How can a binder grip a surface that mixes exposed hydrocarbon with both kinds of charge? This site on a DUF6916 domain-containing protein from Agrobacterium sets acidic and basic side chains beside leucine, isoleucine and valine, and burying any of those charges without a partner costs energy.

The target sequence is: MDIQRLSAEVFLPHIGADFSLLGDGDTVLMVKLADCRKYPRGTMPGTARTAFRLLFETAANQMPPRNDGIFTIQHETIGTVGPVHIGRVISDRADTAVLEIIFN

The starting binder, a nanobody, is: EVQLVESGGGQVETGGSLRLSCQASGSFSSIENMAWFRQRPGKEREFVATIDMIDDDITYGSSVKGRFTISRDNAKSTVYLQMNSLKPEDTAVYYCYAFYRLRESWGQGTQVTVSS

Modelled complex:
Amino acid sequence: MDIQRLSAEVFLPHIGADFSLLGDGDTVLMVKLADCRKYPRGTMPGTARTAFRLLFETAANQMPPRNDGIFTIQHETIGTVGPVHIGRVISDRADTAVLEIIFN
Amino acid sequence: EVQLVESGGGQVETGGSLRLSCQASGSFSSIENMAWFRQRPGKEREFVATIDMIDDDITYGSSVKGRFTISRDNAKSTVYLQMNSLKPEDTAVYYCYAFYRLRESWGQGTQVTVSS
């Protein structure tokens, strides 16, 4: 998937679906897409693409030692996206890690 | 915690209209995003429409754009889906979705059946 052609509409149908995040050293993190949301006011000047955010979730005990990193996103229908920076956001969900990706 | 209850489903002839309601209980004011999804028989879940509860930005799925309208009534803690010009392909279970405080909630679904 050409990253420049990505939009929120590519991911919206897959809210609730399983994805794989591929990191350094053969790390594989299984996640679920929890939300996809557009931010028109956050859209960078001179881009054709509306900014959007993905939130993934996984069990907190599955998280690697670092709370952020560079990953490749994989999904059977969408294909491969990345590498992209993914960061863990702080939440009150003790058993669940929430991970954020922003596309500008 | 937010709980979602869909209503308004039923059977209607091709070309007809239905209005679905999704009433939220609990912390309605904390909801950031609400949406409708549907699952047709034998198909993956499909995005129908979403409304950003903070700035009212709306997005429709390509298969329903121009026929369906999403709206909200804050006083009733409710989001609606007005479905016009219904087709047999719109037959599905329709699910309400809400995202709030890094959590998602789904309704149990309401059946819509469009007869030819």
């Amino acid at each position: 998937m050409d990253i420049q052609r990505l939009s929120a509409e590519v991911f919206l149908p897959h809210i609730g679906a399983d994805f794989s995040l591929l990191g350094d050293g053969d790390t594989v993190l299984m996640v679920k897409l929890a939300d996809c949301r557009k931010y028109p006011r956050g859209t960078m000047p001179g881009t054709a693409r509306t900014a959007f955010r993905l939130l993934f979730e996984t069990a907190a005990n599955q998280m690697p030692p670092r709370n952020d990193g560079i990953f490749t996103i994989q999904h059977e229908t969408i294909g491969t996206v990345g590498p992209v920076h993914i960061g863990r956001v702080i939440s009150d969900r003790a058993d669940t890690a929430v991970l954020e990706i922003i596309f500008n | 915690e937010v709980q979602l209850v869909e209503s308004g489903g039923g059977q209607v002839e091709t070309g007809g209209s239905l209005r679905l309601s999704c009433q939220a209980s609990g912390s309605f004011s904390s909801i950031e995003n609400m949406a409708w999804f549907r699952q047709r028989p034998g198909k993956e879940r499909e995005f129908v429409a979403t409304i950003d509860m903070i700035d009212d930005d709306i997005t429709y799925g390509s298969s329903v754009k121009g026929r369906f309208t999403i709206s909200r009534d804050n006083a009733k803690s409710t989001v609606y889906l007005q479905m016009n010009s219904l087709k047999p392909e719109d037959t599905a279970v329709y699910y309400c979705y809400a995202f709030y405080r890094l959590r998602e909630s789904w309704g149990q679904g309401t059946q819509v059946t469009v007869s030819s």

None of these binders has been made or assayed, so all structures and binding outcomes are predictions. Numbering runs sequentially along each chain, without antibody conventions. Every mutation is in the binder, and each design is compared with the parent sequence, the best so far, which changes only where stated.

Problem: Would you expect I54W with L102W to loosen the binder's hold?

Solution: Yes, the predicted hold loosens. In CDR2, I54 only grazes target R37, while L102 in CDR3 rests against target V89 and S91 and hydrogen-bonds through its backbone to target R93. The variant cannot be placed reliably; either tryptophan may be too bulky.

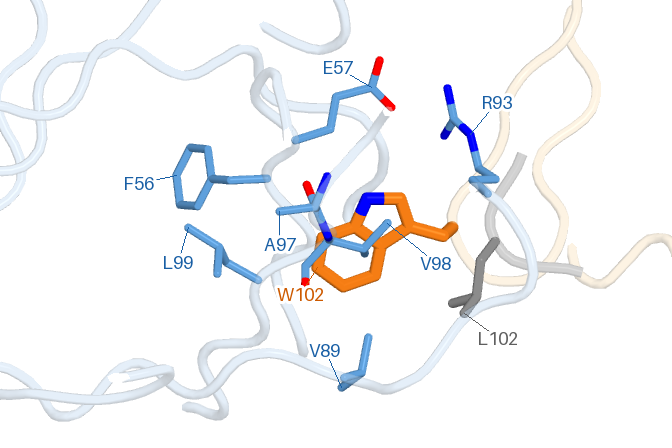
L102W overlaid on the parent's pose near target E57, V89, R93 and V98, with the old side chain gray, the new orange and the target blue. Throughout, dashed lines are the polar contacts of just the one model drawn; a bond that most other predictions lack is treated as absent in the text.

Problem: If you try D52L with Y97V, what do you anticipate for binding?

Solution: A steep predicted decline. D52 in CDR2 forms a salt bridge with target R37. Y97 in CDR3 lies against target I15 and hydrogen-bonds to target D35 and the A34 backbone. Neither replacement offers those polar groups, and no dependable pose emerges.

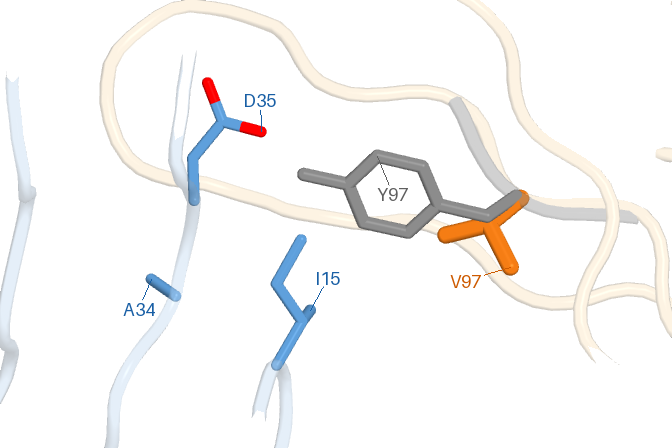
Y97V overlaid on the parent's pose beside target I15, A34 and D35.

Problem: Does the Y97F, E104D variant gain or lose affinity?

Solution: Neither; predicted affinity is about the same. F97 gives up both hydrogen bonds but stays against target I15, although framework W106 loses that contact. In CDR3, D104 behaves like the glutamate, pairing with target K32 while sitting near the like-charged E57. The ring at 97 seems to matter more than its hydroxyl.

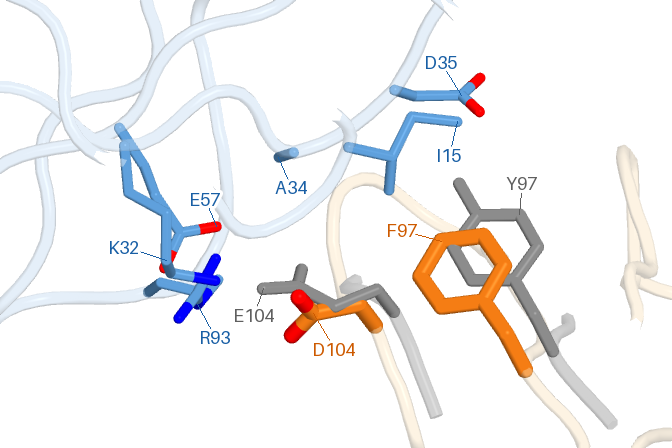
Y97F and E104D with target I15, K32, D35 and E57.

Problem: In which direction do D57Y and Y97E shift affinity?

Solution: Sharply downward in the model, which finds no trustworthy pose. D57 in CDR2 gives up the charge that pairs with target K38. Position 97 trades its ring for an acid beside target I15 and D35, plausibly a poor neighbor for both.

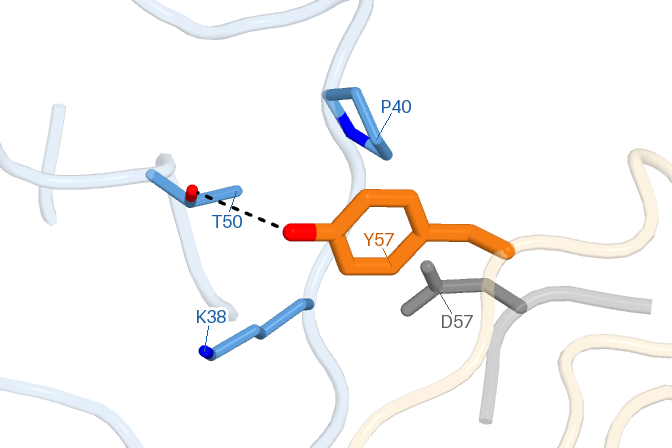
D57Y near target K38, P40 and T50.

Problem: What do T59Y and E104P do to affinity?

Solution: Nothing meaningful, by prediction. In CDR2, Y59 keeps threonine's contacts with target E9 and K38 and also reaches target L12. P104 rests against target E57, shedding both the repulsion there and the salt bridge to K32. Elsewhere, Y97 loses its bond to target D35 and W106 leaves target I15, so gains and losses may cancel.

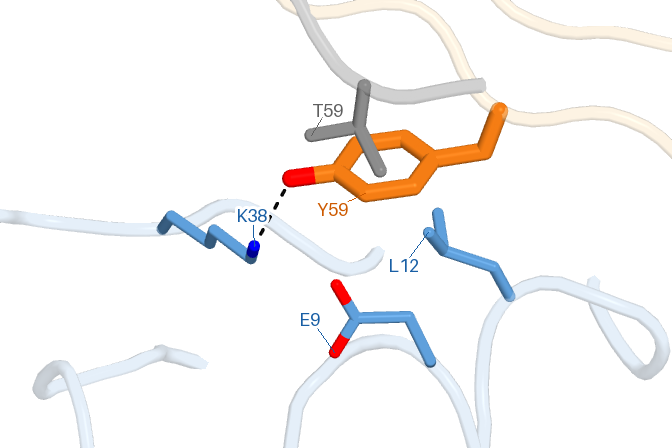
T59Y beside target E9, L12 and K38.

Problem: Would you expect L102R with R103K to weaken the grip?

Solution: Yes, the modelled grip weakens greatly, and the pose is uncertain. R103 in CDR3 bridges to target D92 and lies along target R93 despite their shared charge. Lysine keeps the charge but lacks arginine's flat head, while R102 brings a charge to a spot where leucine meets nonpolar target V89.

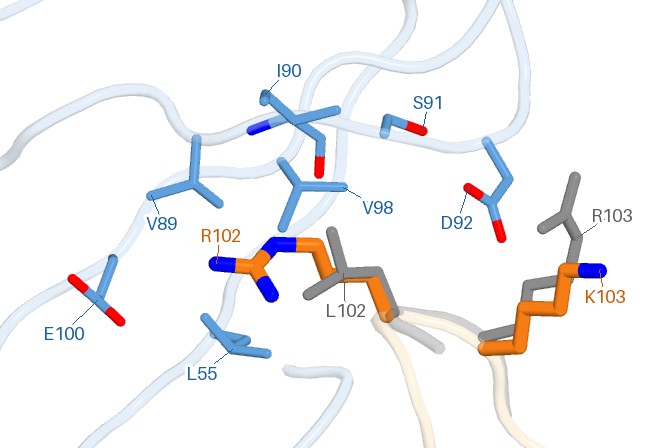
L102R and R103K near target L55, V89, S91 and D92.

Problem: What outcome would you anticipate from S30I with M34V?

Solution: A predicted improvement, making this the new parent sequence. Neither CDR1 position touches the target steadily before or after, and binder F99 even loses contact with target A34. The contacts do not explain the gain; an effect on loop shape is only a guess.

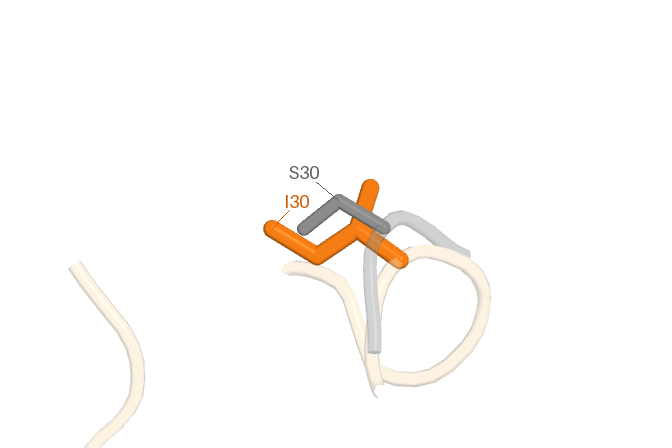
S30I, with no target residue close enough to draw.

Problem: Does the N33R, D56G variant gain or lose affinity?

Solution: It gains predicted affinity, and both mutations carry forward. In CDR1, N33's hydrogen bond to target D35 becomes a salt bridge from R33, which also bonds to the backbone of target C36. F99 regains target A34, though a few contacts lapse, including Y97's bond to target D35. The new charge pair is the likely cause, but G56 in CDR2, which like D56 makes no steady contact, could contribute.

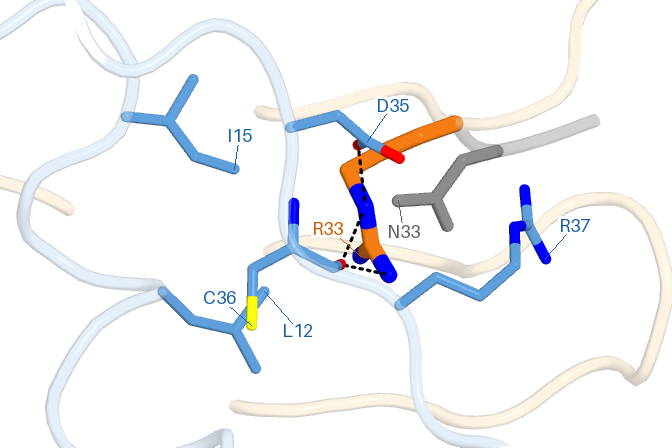
N33R beside target D35, C36 and R37.

Problem: Which way do T59S and F99G move affinity?

Solution: Far downward, in the prediction. S59 exchanges threonine's current contact with target L12 for hydrogen bonds to target E9 and K38. In CDR3, F99 covers target A34, D35 and L55, whereas glycine touches nothing steadily. Uncovering that patch probably outweighs the new bonds.

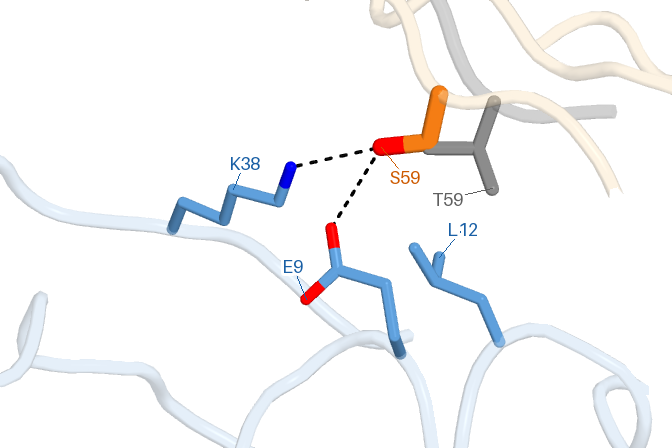
T59S with target E9, L12 and K38.

Problem: What do Y97S and R103G do to affinity?

Solution: They lower it greatly in the model, leaving no reliable pose. Serine lacks the ring that meets target I15, and glycine can neither pair with target D92 nor lie along R93. Either loss could be responsible.

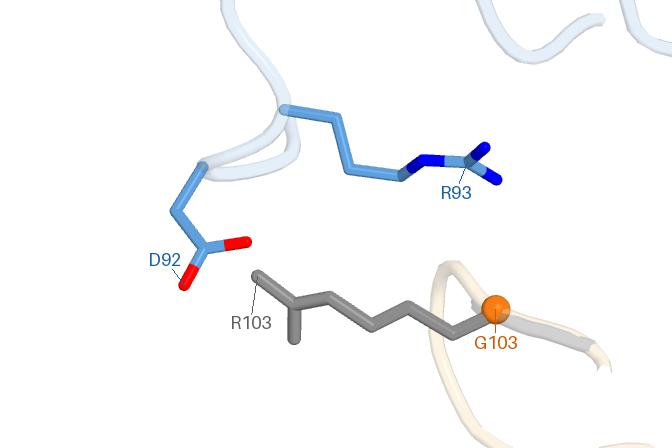
R103G overlaid on the parent's pose beside target D92 and R93.

Problem: Would you expect E32N with E104N to loosen the hold?

Solution: No, the predicted hold tightens, and this becomes the parent sequence. E32 in CDR1 now sits near target D35, with a backbone bond to target R37; N32 makes no steady contact. N104 gives up glutamate's current salt bridge to target R93 but hydrogen-bonds to target E57 instead of repelling it. Binder D55 in CDR2 also gains a salt bridge to target R37. Relieving repulsion may help, although P104 earlier brought no net gain alongside T59Y.

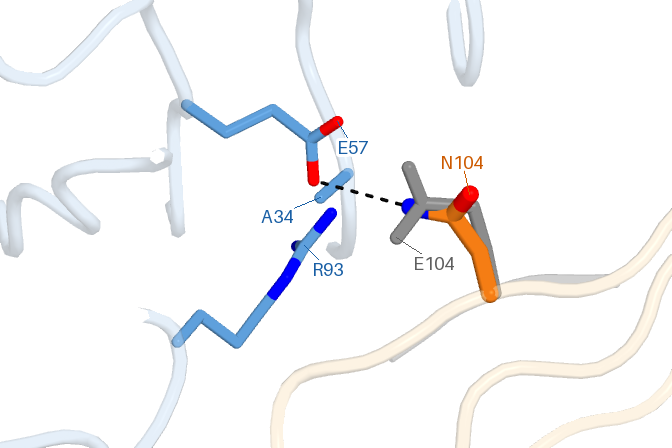
E104N near target A34, E57 and R93.

Problem: If you try R33I with D57T, how should binding respond?

Solution: With a large predicted decline and no dependable pose. Isoleucine cannot reproduce R33's bonds to target D35 and C36, and threonine cannot form D57's salt bridge to target K38. Two charge pairs go at once, so their costs cannot be separated.

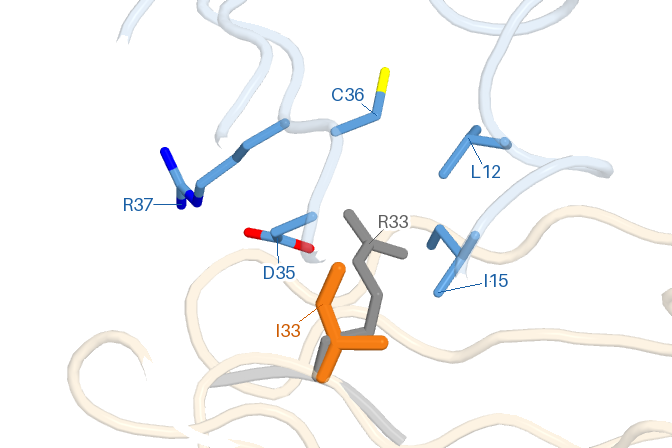
R33I overlaid on the parent's pose near target D35, C36 and R37.

Problem: Does the D52H, R103L variant gain or lose affinity?

Solution: It loses much of its predicted affinity, and its placement is uncertain. Histidine lacks the negative charge D52 offers target R37, and leucine lacks the positive charge R103 offers target D92. Again, the lost salt bridges are the likely cause.

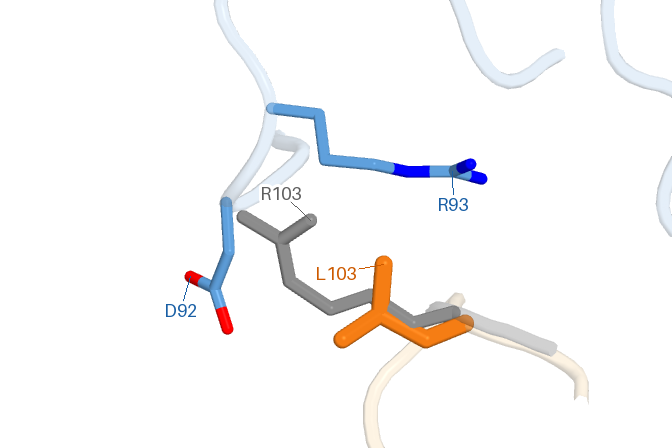
R103L beside target D92 and R93.

Problem: In which direction do D55S and L102F shift affinity?

Solution: Steeply downward, as computed. S55 loses the salt bridge to target R37. F102 keeps leucine's contacts with target S91, V98 and the R93 backbone-bond partner, and adds target L55 and V89. More contact does not guarantee a better design: the lost charge may dominate, or the ring may fit with strain.

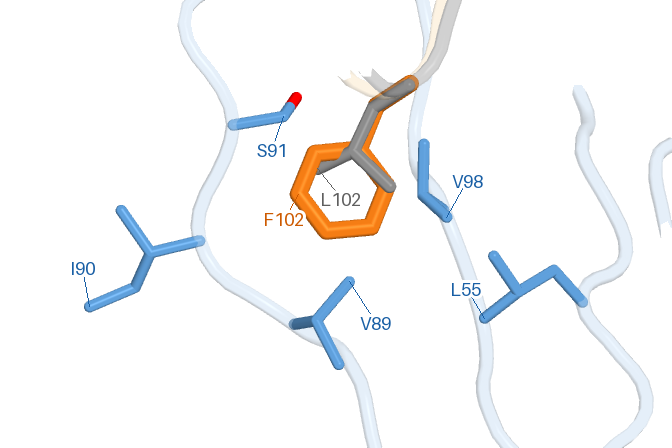
L102F among target L55, V89, S91 and V98.

Problem: What do T50K and Y97T do to affinity?

Solution: They cut predicted affinity sharply, and the model settles on no pose. T50 in CDR2 only brushes target L12, so lysine brings a long, charged chain toward a nonpolar residue. Threonine at 97 removes the ring from target I15. Either could be costly.

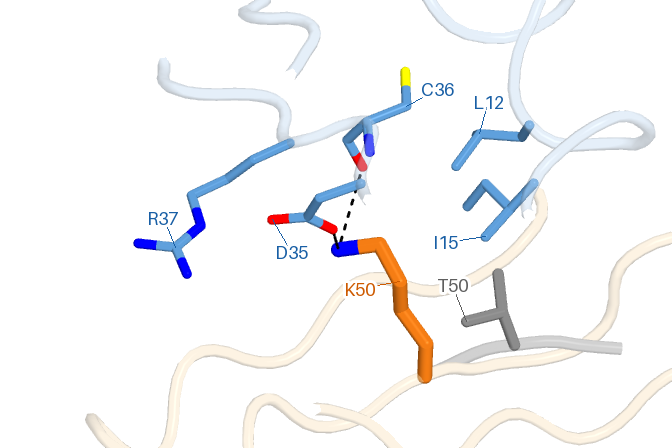
T50K near target L12, I15, D35 and R37.

Problem: Would you expect L102Q with R103K to weaken the grip?

Solution: Yes, the predicted grip is far weaker. Q102 keeps the backbone bond to target R93 but loses leucine's packing against target S91 and V98. K103 only skims target D92 and R93, without arginine's salt bridge. Positive charge alone apparently does not secure this loop.

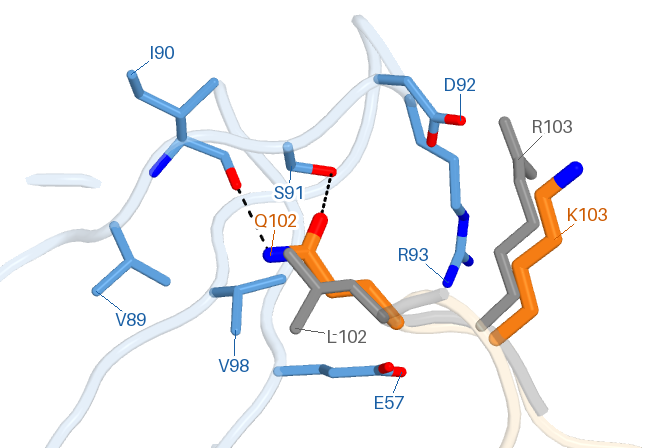
L102Q and R103K with target S91, D92, R93 and V98.

Problem: What would you anticipate from Y97V with L102Q?

Solution: A severe predicted decline, with no reliable placement. Valine lacks tyrosine's reach toward target I15 and A34, and glutamine puts a polar amide where leucine meets target V98. R103 is intact here, which suggests it cannot compensate for both changes.

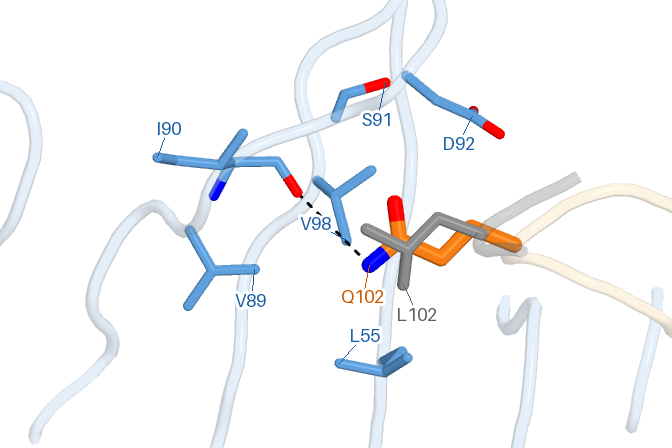
L102Q near target L55, V89, S91 and V98.

Problem: Does the R33E, D55N variant gain or lose affinity?

Solution: It loses predicted affinity heavily, and no clear pose appears. E33 would face target D35 with a like charge instead of a salt bridge, while N55 keeps aspartate's shape without the charge that pairs with target R37.

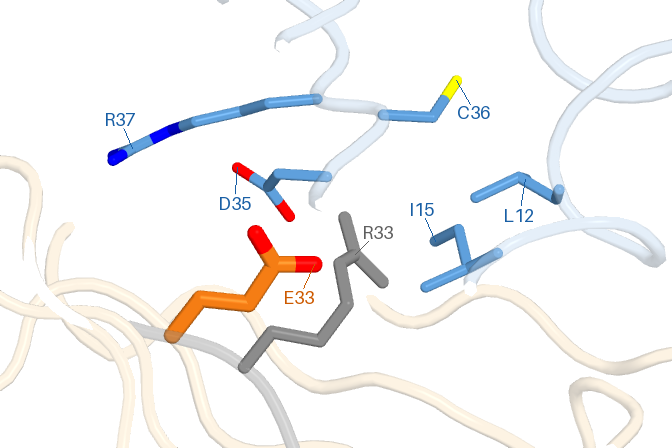
R33E near target D35, C36 and R37.

The best design carries S30I, E32N, N33R, M34V, D56G and E104N. It is predicted to bind far better than the start, with moderate confidence in its interface.

Its sequence is: EVQLVESGGGQVETGGSLRLSCQASGSFSIINRVAWFRQRPGKEREFVATIDMIDGDITYGSSVKGRFTISRDNAKSTVYLQMNSLKPEDTAVYYCYAFYRLRNSWGQGTQVTVSS

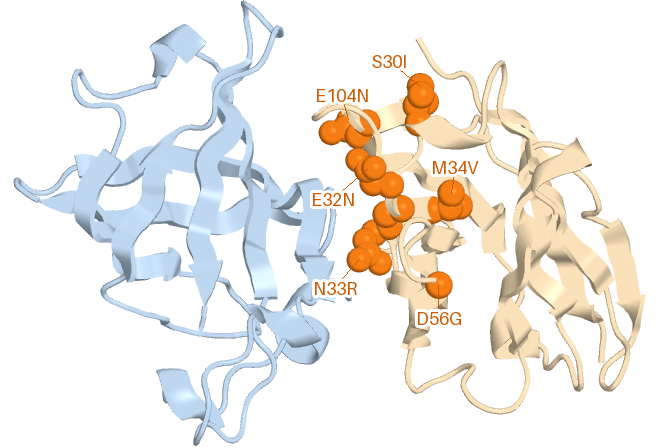
The whole final complex, with the target pale blue, the binder pale orange and the changed side chains as orange spheres.

What does this target want? The predictions favor matched charges: binder R33 for target D35, acids at binder 52 and 55 for target R37, an acid at 57 for target K38, and arginine at 103 for target D92. They favor neutral asparagines at 32 and 104, where glutamates sit near target acids.

For packing, they favor an aromatic ring at 97 against target I15, phenylalanine at 99 over target A34 and L55, and leucine at 102 against target S91 and V98. Framework F37 and F47 add contacts with target I15 and P13, and I30 and V34 are favored together for reasons unknown.

The predictions argue against removing or reversing the paired charges, dropping the rings at 97 and 99, and making 102 polar or bulkier. Because the mutations all come in pairs, each preference for a single position remains an inference.